# Reading an HtdA minibinder interface, mutation by mutation

HtdA is a protein from Enterobacterales, and the sequence used here may represent one domain of it. The binding site is mostly helical, with strand and loop residues alongside, and it mixes leucines with histidines, tyrosines and acidic side chains.

Target sequence: MLSRNSLIHGLRRNELIEVLNASDYPIVHKDNSFTPEELKWARPVLFDIDELHISIAPLSSVKYDWDMAPVDTILIEVIVPALDTDLVEEEDSLLRDSGVGYILYEPAGASIRRTVTFVGGVTPDNMLYQLHLMLLSALHLLHEDVGDDS

Starting minibinder, 84 residues: MAEKMRKIIKDHREYVEELLASGGYKTRKGRKEFYKAVIQFIKNVNQYFANSNDSEDTIAKIAKLIEAAQELTMKAIIEVFKAN

Here is the predicted structure of the unmutated complex.
């Protein structure tokens, strides 16, 4: 496991999984269901936390083995299912103003996105803090759309 | 500028500590208030670093206080998900 104070300059797929597994989140891993065609690309790390679907992958979808070579930049995507367009637009503005991320509205739901670069060195805690903020934002959006009893 | 930021950090930490102690994050209203507080804290931090003319020593001290506040915030976020 990476030391809390160590600097990450590049991240391999299994190192990310180690950081996630060391977190206290109730993670349900989903990334063992790739088709043979999908295995020809840099495989994302896919997991769920409750109703939230998270995908973390190299910034560019290019052919190379993320298990073998570290990447210096990842894209974090948190998908919040089935949301009201107006609520999504309000949240997107808030996230952009704070620098937490941005939202793309897709048929599957709202996709909260943020790039994280390791150029210059980033601690595991700093990487997790970015994810924490995105997850909290996603949960807020989910609860506002669904309401107390929906 | 540093004194205002120190107060913002102290107020945020006290709020998060009280939230954790009371269990206030377990209600929908409490989670909404917590989320908005976190976002506002991030905005205040961004504004401080963007606008500060403080010395390197002062900025370093403020950065350590922010880091401690962020660590406490992370613990609260995790507790929100555990209660969800």
């Amino acid at each position: 496991m990476l030391s809390r104070n160590s600097l990450i300059h590049g991240l391999r797929r299994n190192e990310l999984i180690e950081v996630l597994n060391a977190s206290d989140y109730p993670i349900v891993h989903k990334d063992n269901s790739f088709t043979p065609e999908e295995l020809k690309w840099a495989r994302p790390v896919l997991f769920d936390i409750d109703e939230l679907h998270i995908s973390i992958a190299p910034l560019s979808s290019v052919k190379y083995d993320w298990d073998m070579a570290p990447v210096d930049t990842i894209l974090i995507e948190v998908i919040v299912p089935a949301l009201d367009t107006d609520l999504v637009e309000e949240e997107d503005s808030l996230l952009r103003d704070s620098g937490v991320g941005y939202i793309l509205y897709e048929p599957a739901g709202a996709s909260i996105r943020r790039t994280v670069t390791f150029v210059g060195g980033v601690t595991p805690d700093n990487m997790l803090y970015q994810l924490h903020l995105m997850l909290l934002s996603a949960l807020h959006l989910l609860h506002e759309d669904v309401g107390d009893d929906s | 500028m540093a004194e205002k930021m120190r107060k913002i950090i102290k107020d945020h930490r006290e709020y998060v500590e009280e939230l954790l102690a009371s269990g206030g994050y377990k209600t929908r209203k409490g989670r909404k208030e917590f989320y908005k507080a976190v976002i506002q804290f991030i905005k205040n931090v961004n504004q401080y670093f963007a606008n500060s003319n403080d010395s390197e020593d002062t900025i370093a001290k403020i950065a350590k206080l922010i880091e401690a506040a962020q660590e406490l915030t992370m613990k609260a976020i995790i507790e929100v998900f555990k209660a969800n």

Every structure and binding effect described here comes from computation, and none is measured at the bench.

The binder meets HtdA mainly through its second and third helices. Each mutant is built from the incumbent, meaning the best design so far, and compared with it. Mutated residues always belong to the binder, and the partners they touch always belong to the target.

## 1. E3K and K43I

Glu3, in helix 1, has no lasting contact with HtdA, while Lys43, in helix 2, only grazes target Leu94, Asp97 and Ser98. The mutant comes out about level in the prediction, so the incumbent stays. Ile43 rests against Ser98 and Lys3 finds no steady partner, suggesting that both positions are peripheral.

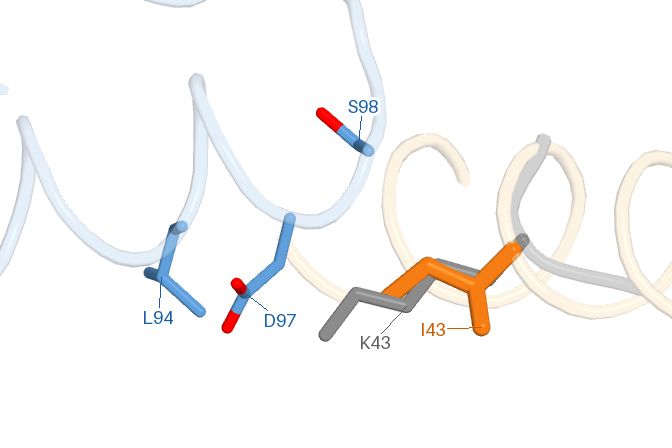
K43I beside target Leu94, Asp97 and Ser98, with the old side chain in gray, the new one in orange and target residues in blue. Only one of the repeated predictions is pictured each time, with dashes for its possible hydrogen bonds; the text follows the consensus of the predictions, so the two can differ.

## 2. Y35R

Tyr35, in helix 2, hydrogen-bonds to target Glu91 and lies against it, Leu136, Ser137 and His140. Arginine here is expected to hurt badly. The mutant has no reliably modelled binding arrangement, so its contacts are unknown. A flexible, charged chain is plausibly a poor substitute for a ring on this partly nonpolar surface.

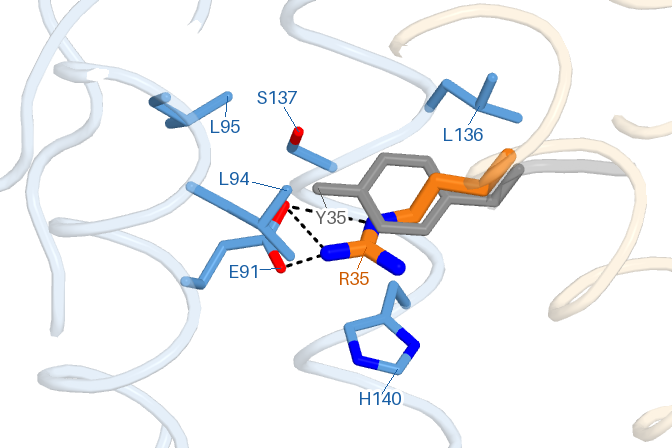
Y35R with target Glu91, Leu136, Ser137 and His140.

## 3. R31K and I77L

Arg31, in helix 2, leans on target His143 and hydrogen-bonds to it. Ile77, in helix 3, sits against His132 and Leu136. The mutant comes out far behind in the prediction. Although both swaps are chemically conservative, the binder can no longer be placed with confidence, and neither mutation can be blamed alone.

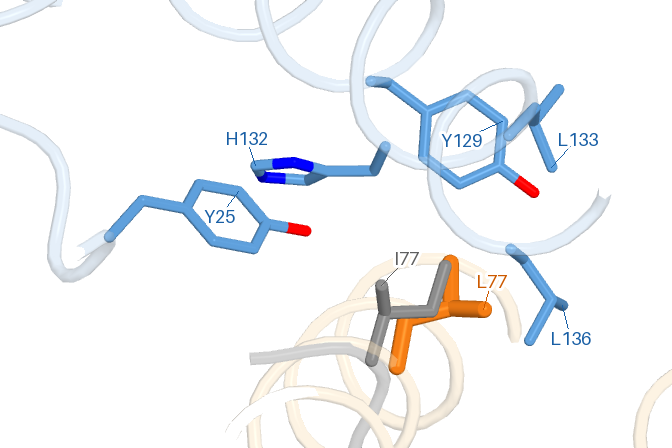
I77L with target His132, Leu133 and Leu136.

## 4. Y35H

Histidine replaces Tyr35, the ring spanning target Glu91, Leu136, Ser137 and His140. The result is inferior by the score. His35 keeps the hydrogen bond to Glu91 but stops packing against it, and binder Arg31 and Asn84 lose their hydrogen bonds to His143. The smaller ring probably covers too little surface, even with its polar link intact.

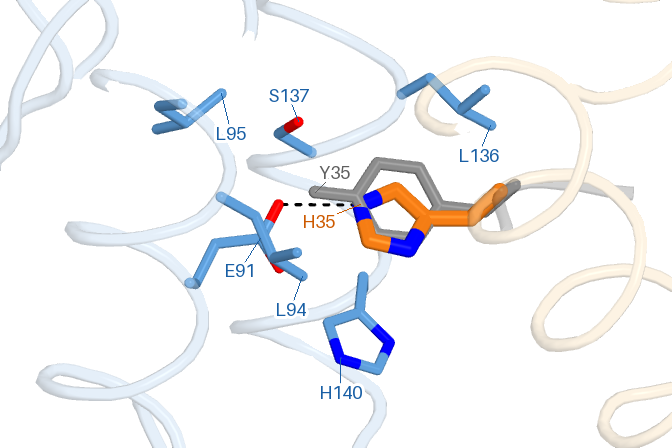
Y35H among target Glu91, Leu136, Ser137 and His140.

## 5. R31Q

Arg31, with its packing and hydrogen bond to target His143, becomes a neutral glutamine. This mutant comes out ahead in the prediction and becomes the incumbent.

Gln31 only brushes Leu139 and His143. Binder Arg28 now settles against His143, while Asn84 loses its hydrogen bonds to Asp50 and His143. The contacts do not readily explain the gain, though less crowding of positive charge near binder Arg28 and Lys32 is one possibility.

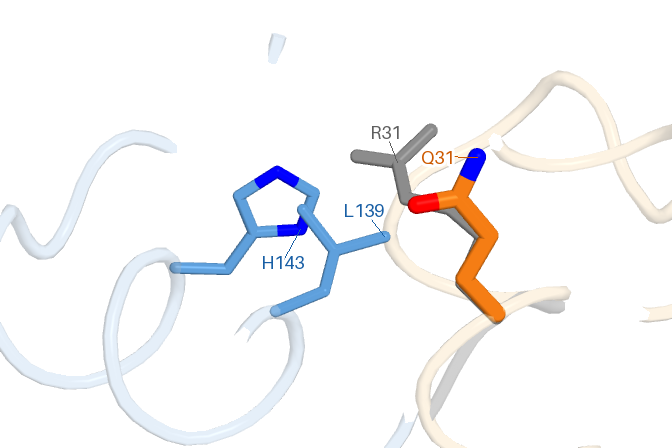
R31Q beside target Leu139 and His143.

## 6. R28N and Q70F

Arg28, in helix 2, lies along target His143 and Asp148, and Gln70, in helix 3, meets Tyr129. Together the mutations are expected to hurt. Asn28 scarcely reaches His143, and Phe70 only skims Tyr129. Losing a long, positive side chain near an acidic stretch could be the cost, but the two effects are not separated.

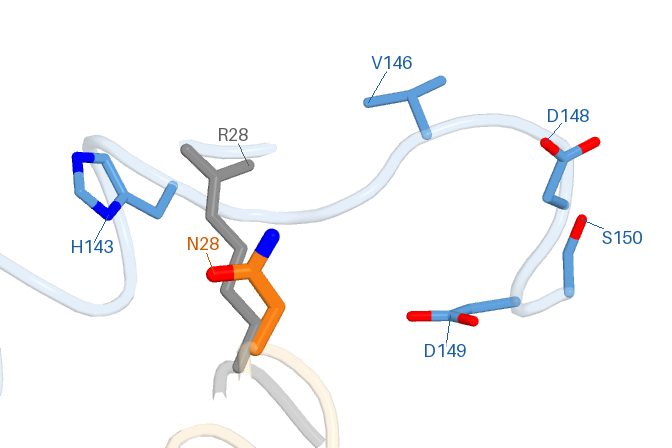
R28N with target His143, Val146 and Asp148.

## 7. N46Y

Asn46, in helix 2, hydrogen-bonds to the backbone of target Ser98. With tyrosine, the prediction is essentially unchanged, and asparagine is retained. Tyr46 makes no persistent contact, which suggests that the original bond contributes little.

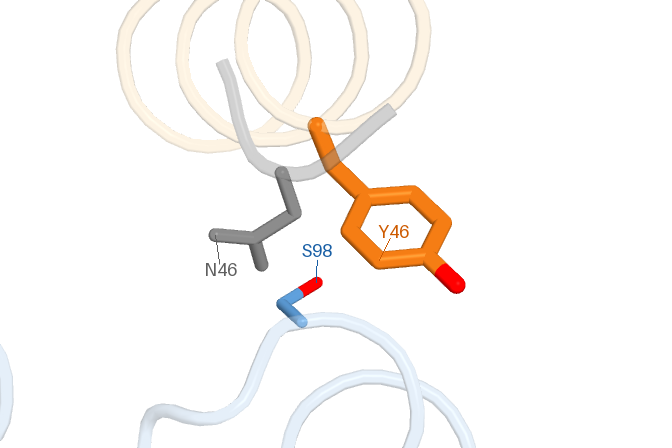
N46Y near target Ser98.

## 8. M74L and F81V

Both positions are in helix 3. Met74 contacts target Tyr129 and His132, while Phe81 nestles among Tyr25, Ile49, Leu52, Leu135 and Leu139. By the score, the mutant is far inferior.

Leu74 keeps the same partners, but Val81 reaches only Tyr25 and Leu139. The salt bridge from binder Glu71 to target Arg4 also disappears. An underfilled hydrophobic pocket is a likely cause, although F81V is not tested alone.

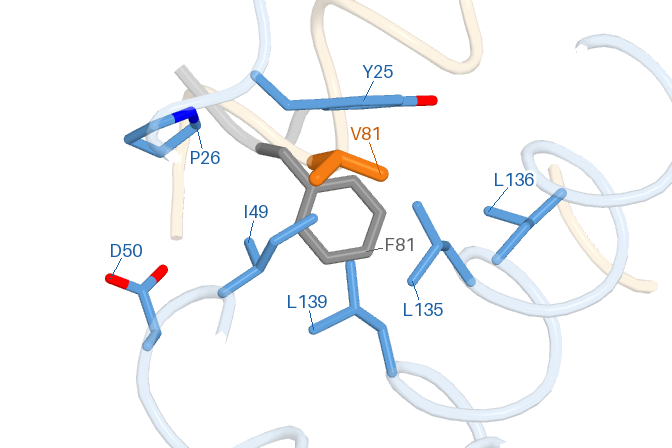
F81V among target Tyr25, Ile49, Leu135 and Leu139.

## 9. Y35V

Valine takes the place of Tyr35 against target Glu91, Leu136, Ser137 and His140. The prediction puts this mutant far behind. Val35 touches Leu136 and His140 but lets go of Glu91 and Ser137. Being nonpolar is apparently not enough here without the reach and flat face of a large ring.

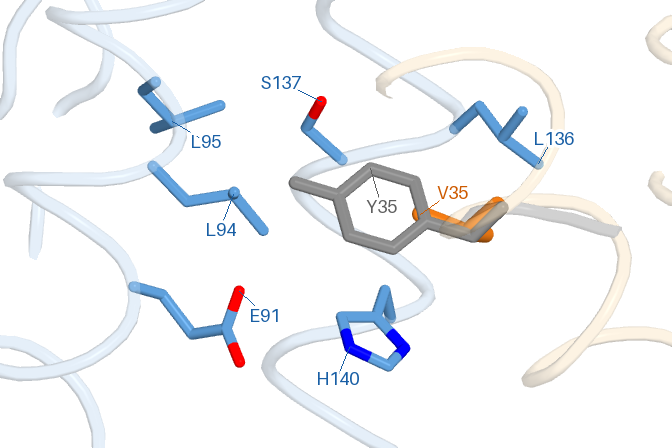
Y35V with target Glu91, Leu136, Ser137 and His140.

## 10. N84E

Asn84, the binder's last residue, now makes only glancing contact with target Asp50 and Leu139. Glutamate is expected to make little difference and is not adopted. It puts a negative charge close to Asp50, a repulsion that a mobile chain end can perhaps tolerate.

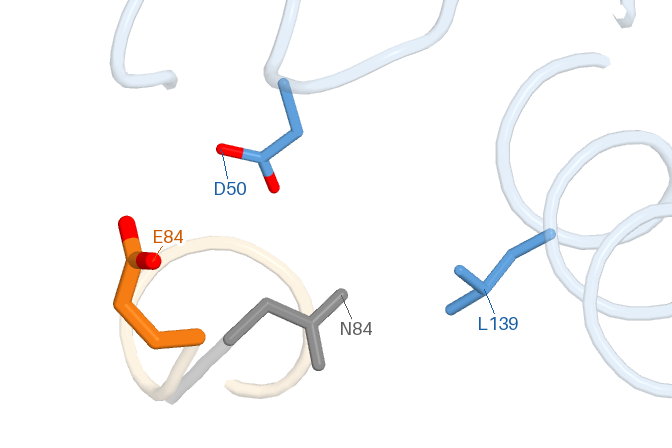
N84E near target Asp50 and Leu139.

## 11. K36Y and I42Q

In helix 2, Lys36 has no steady partner and Ile42 rests on target Leu133. The mutant is superior by the score, so both mutations join R31Q in the incumbent.

Tyr36 lies against Leu94 and His140, Gln42 maintains the Leu133 contact, and binder Arg28 and Asn84 gain hydrogen bonds to His143. The added ring plausibly helps by widening the interface, though the gain can only be assigned to the pair.

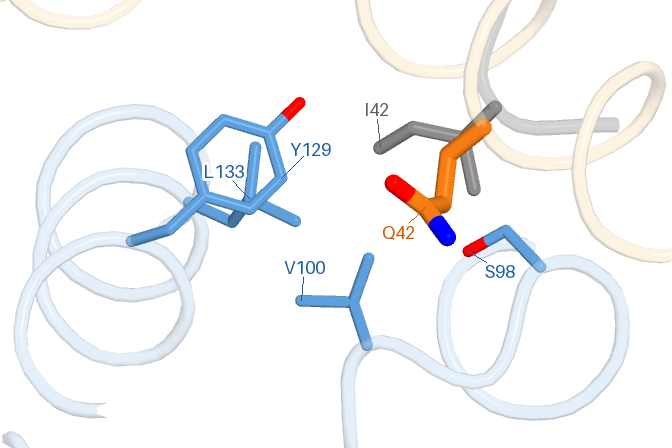
I42Q with target Ser98, Val100 and Leu133.

## 12. V38Y and M74R

Val38, in helix 2, touches target Leu136, and Met74 lies on Tyr129 and His132. This combination is expected to hurt severely. Tyr38 extends its packing to Val100 and Leu133, while binder Gln42 loses Leu133. Arg74 keeps methionine's partners but brings positive charge near target Arg4. Crowding, repulsion or both could be responsible.

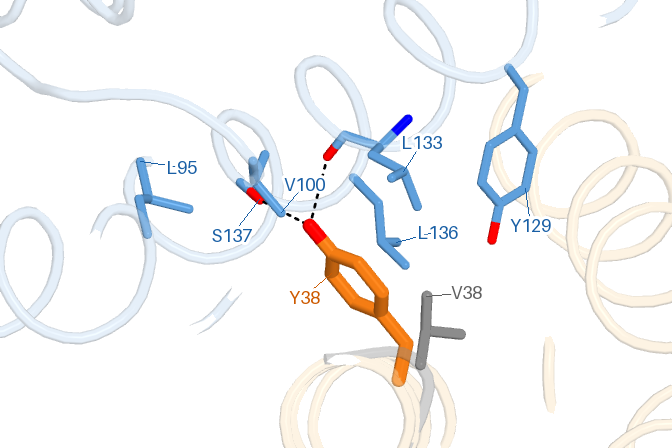
V38Y among target Val100, Leu133 and Leu136.

## 13. Y35W and M74A

Tyr35 hydrogen-bonds to target Glu91 and by now covers Leu94 as well as Glu91, Leu136, Ser137 and His140. Met74 still meets Tyr129 and His132. The mutant comes out ahead in the prediction, and both mutations are carried forward.

Trp35 keeps tyrosine's packing partners, adds Leu95 and hydrogen-bonds to Ser137 in place of Glu91. Ala74 reaches Tyr129 and His132 despite its size, and binder Arg28 loses its salt bridge to Asp148. The broader ring might fit better, or the compact, helix-friendly alanine might let helix 3 sit more comfortably.

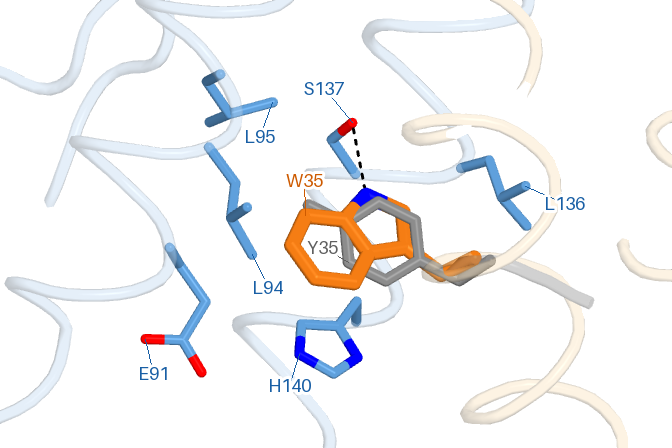
Y35W with target Glu91, Leu94, Leu95 and Ser137.

## 14. F34Y and W35S

Phe34, in helix 2, contacts target Leu136, and its neighbor Trp35 stretches from Glu91, Leu94 and Leu95 to Leu136, Ser137 and His140. The pair proves far inferior by the score.

Tyr34 still meets Leu136. Ser35 touches only Leu136 and His140, hydrogen-bonding to the latter. Loss of the large ring is the likelier cause, given Y35V, although a cost from Tyr34 cannot be excluded.

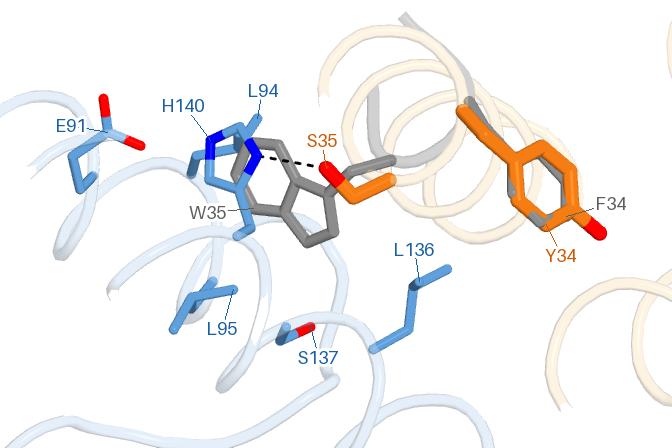
W35S and F34Y with target Glu91, Leu136 and His140.

## 15. Q42N

Gln42, which lies against target Ser98 and Leu133, is shortened by one carbon. The prediction is roughly a tie, and glutamine stays. Asn42 retains Leu133 and hydrogen-bonds to the Ser98 backbone, while binder Ile39 picks up Val100. Either amide seems to suit this partly polar spot.

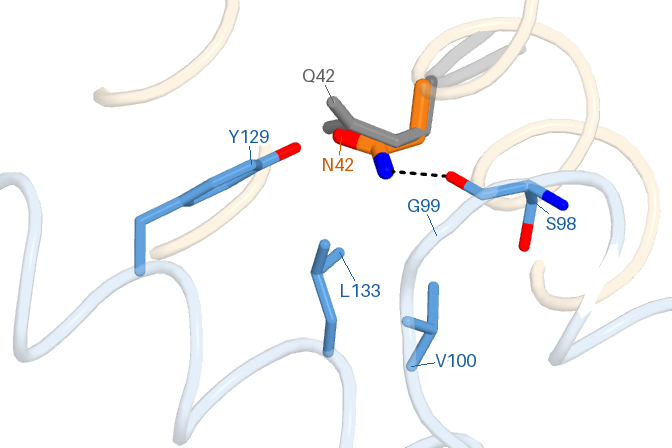
Q42N beside target Ser98, Val100 and Leu133.

## 16. W35Y

Trp35, which hydrogen-bonds to target Ser137 and reaches Leu95, returns to tyrosine while binder Ala74 remains. The two designs are about equal by the score, so tryptophan is kept.

Tyr35 gives up Leu95 and restores the Glu91 hydrogen bond, and binder Arg28 and Gln31 gain bonds to His143. Since either large ring serves, the improvement in mutant 13 probably owes more to M74A.

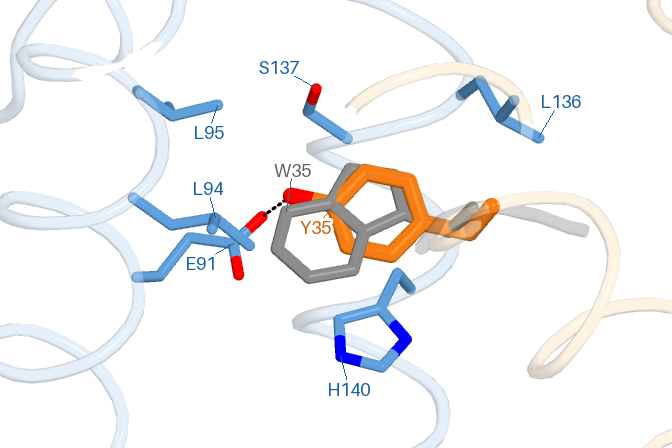
W35Y with target Glu91, Leu95 and Ser137.

## 17. Q70R

Gln70 leans on target Tyr129 from helix 3. Arginine is expected neither to help nor to hurt appreciably, leaving the incumbent in place. Arg70 meets the same ring, so the contact may depend more on the side chain's carbon stem than on its tip.

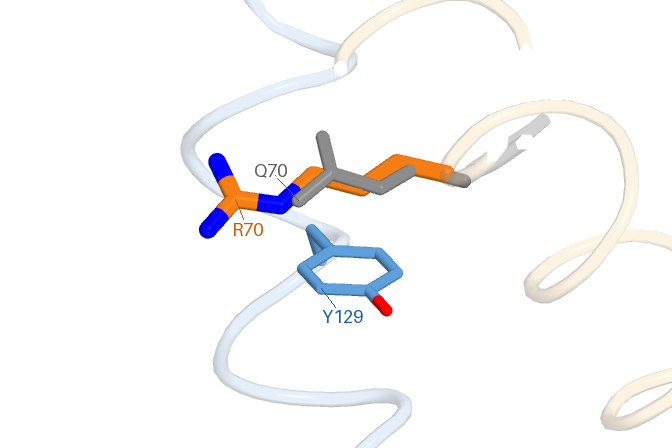
Q70R beside target Tyr129.

## 18. T73S

Thr73, a turn further along helix 3, also rests on target Tyr129. The mutant finishes about even in the prediction and is set aside. Lacking threonine's methyl group, Ser73 hardly reaches the ring, implying that this contact is a minor one.

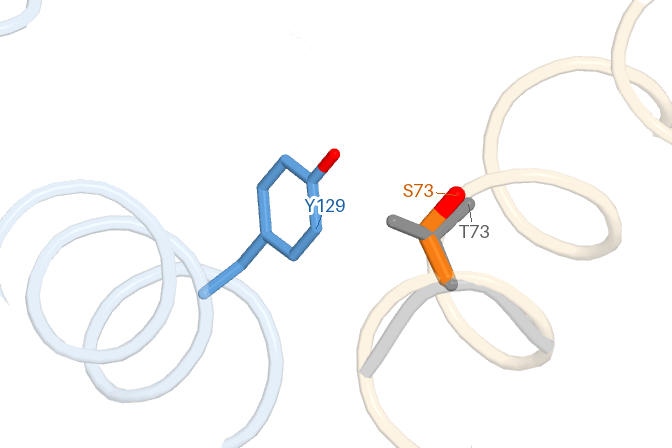
T73S beside target Tyr129.

## 19. R28Y and I77W

Arg28 lies against target His143, and Ile77 against His132 and Leu136. In the prediction, this mutant comes out far behind.

Tyr28 stays on His143 and hydrogen-bonds to its backbone. Trp77 keeps Leu136, but both it and binder Ile78 lose His132. The bulky ring may disturb the seating of helix 3, though the accompanying mutation leaves that uncertain.

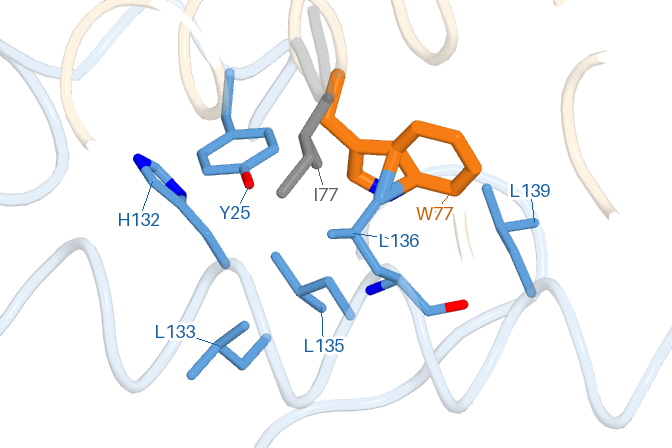
I77W among target Tyr25, His132 and Leu136.

## What HtdA wants from a binder

The best design of the series is mutant 13, which carries R31Q, Y35W, K36Y, I42Q and M74A. It comes out far ahead of the start in the prediction, with a confidently modelled interface.

Final sequence: MAEKMRKIIKDHREYVEELLASGGYKTRKGQKEFWYAVIQFQKNVNQYFANSNDSEDTIAKIAKLIEAAQELTAKAIIEVFKAN

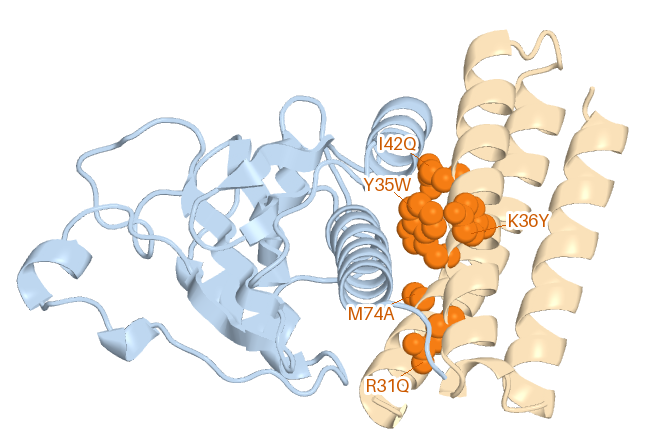
The final complex, with HtdA in pale blue, the binder in pale orange and side chains that differ from the start as orange spheres.

Most clearly, the predictions favor a large aromatic residue at binder position 35, spanning the target from Glu91 and Leu94 to Leu136 and His140. Tyrosine and tryptophan do about equally well, histidine does worse, and valine and arginine do far worse. They also favor glutamine over arginine at 31 and, by inference, alanine over methionine at 74.

The evidence from paired mutations is less direct. It supports keeping binder Phe81 in the hydrophobic pocket around target Tyr25 and Leu135, and keeping the compact, branched Val38 and Ile77 against target Leu136. Binder Tyr36, facing target Leu94 and His140, is favored in combination with an amide at 42. Binder positions 3, 43, 46, 70, 73 and 84 tolerate the substitutions tried without a clear gain.

The predictions argue against shrinking the rings at 35 and 81 to small side chains. More tentatively, they discourage bulky rings at 38 and 77, a short side chain at 28, and positive charge at 74, close to target Arg4. Overall, they favor side chains sized to fit HtdA's nonpolar patches, while several hydrogen bonds around the rim appear dispensable.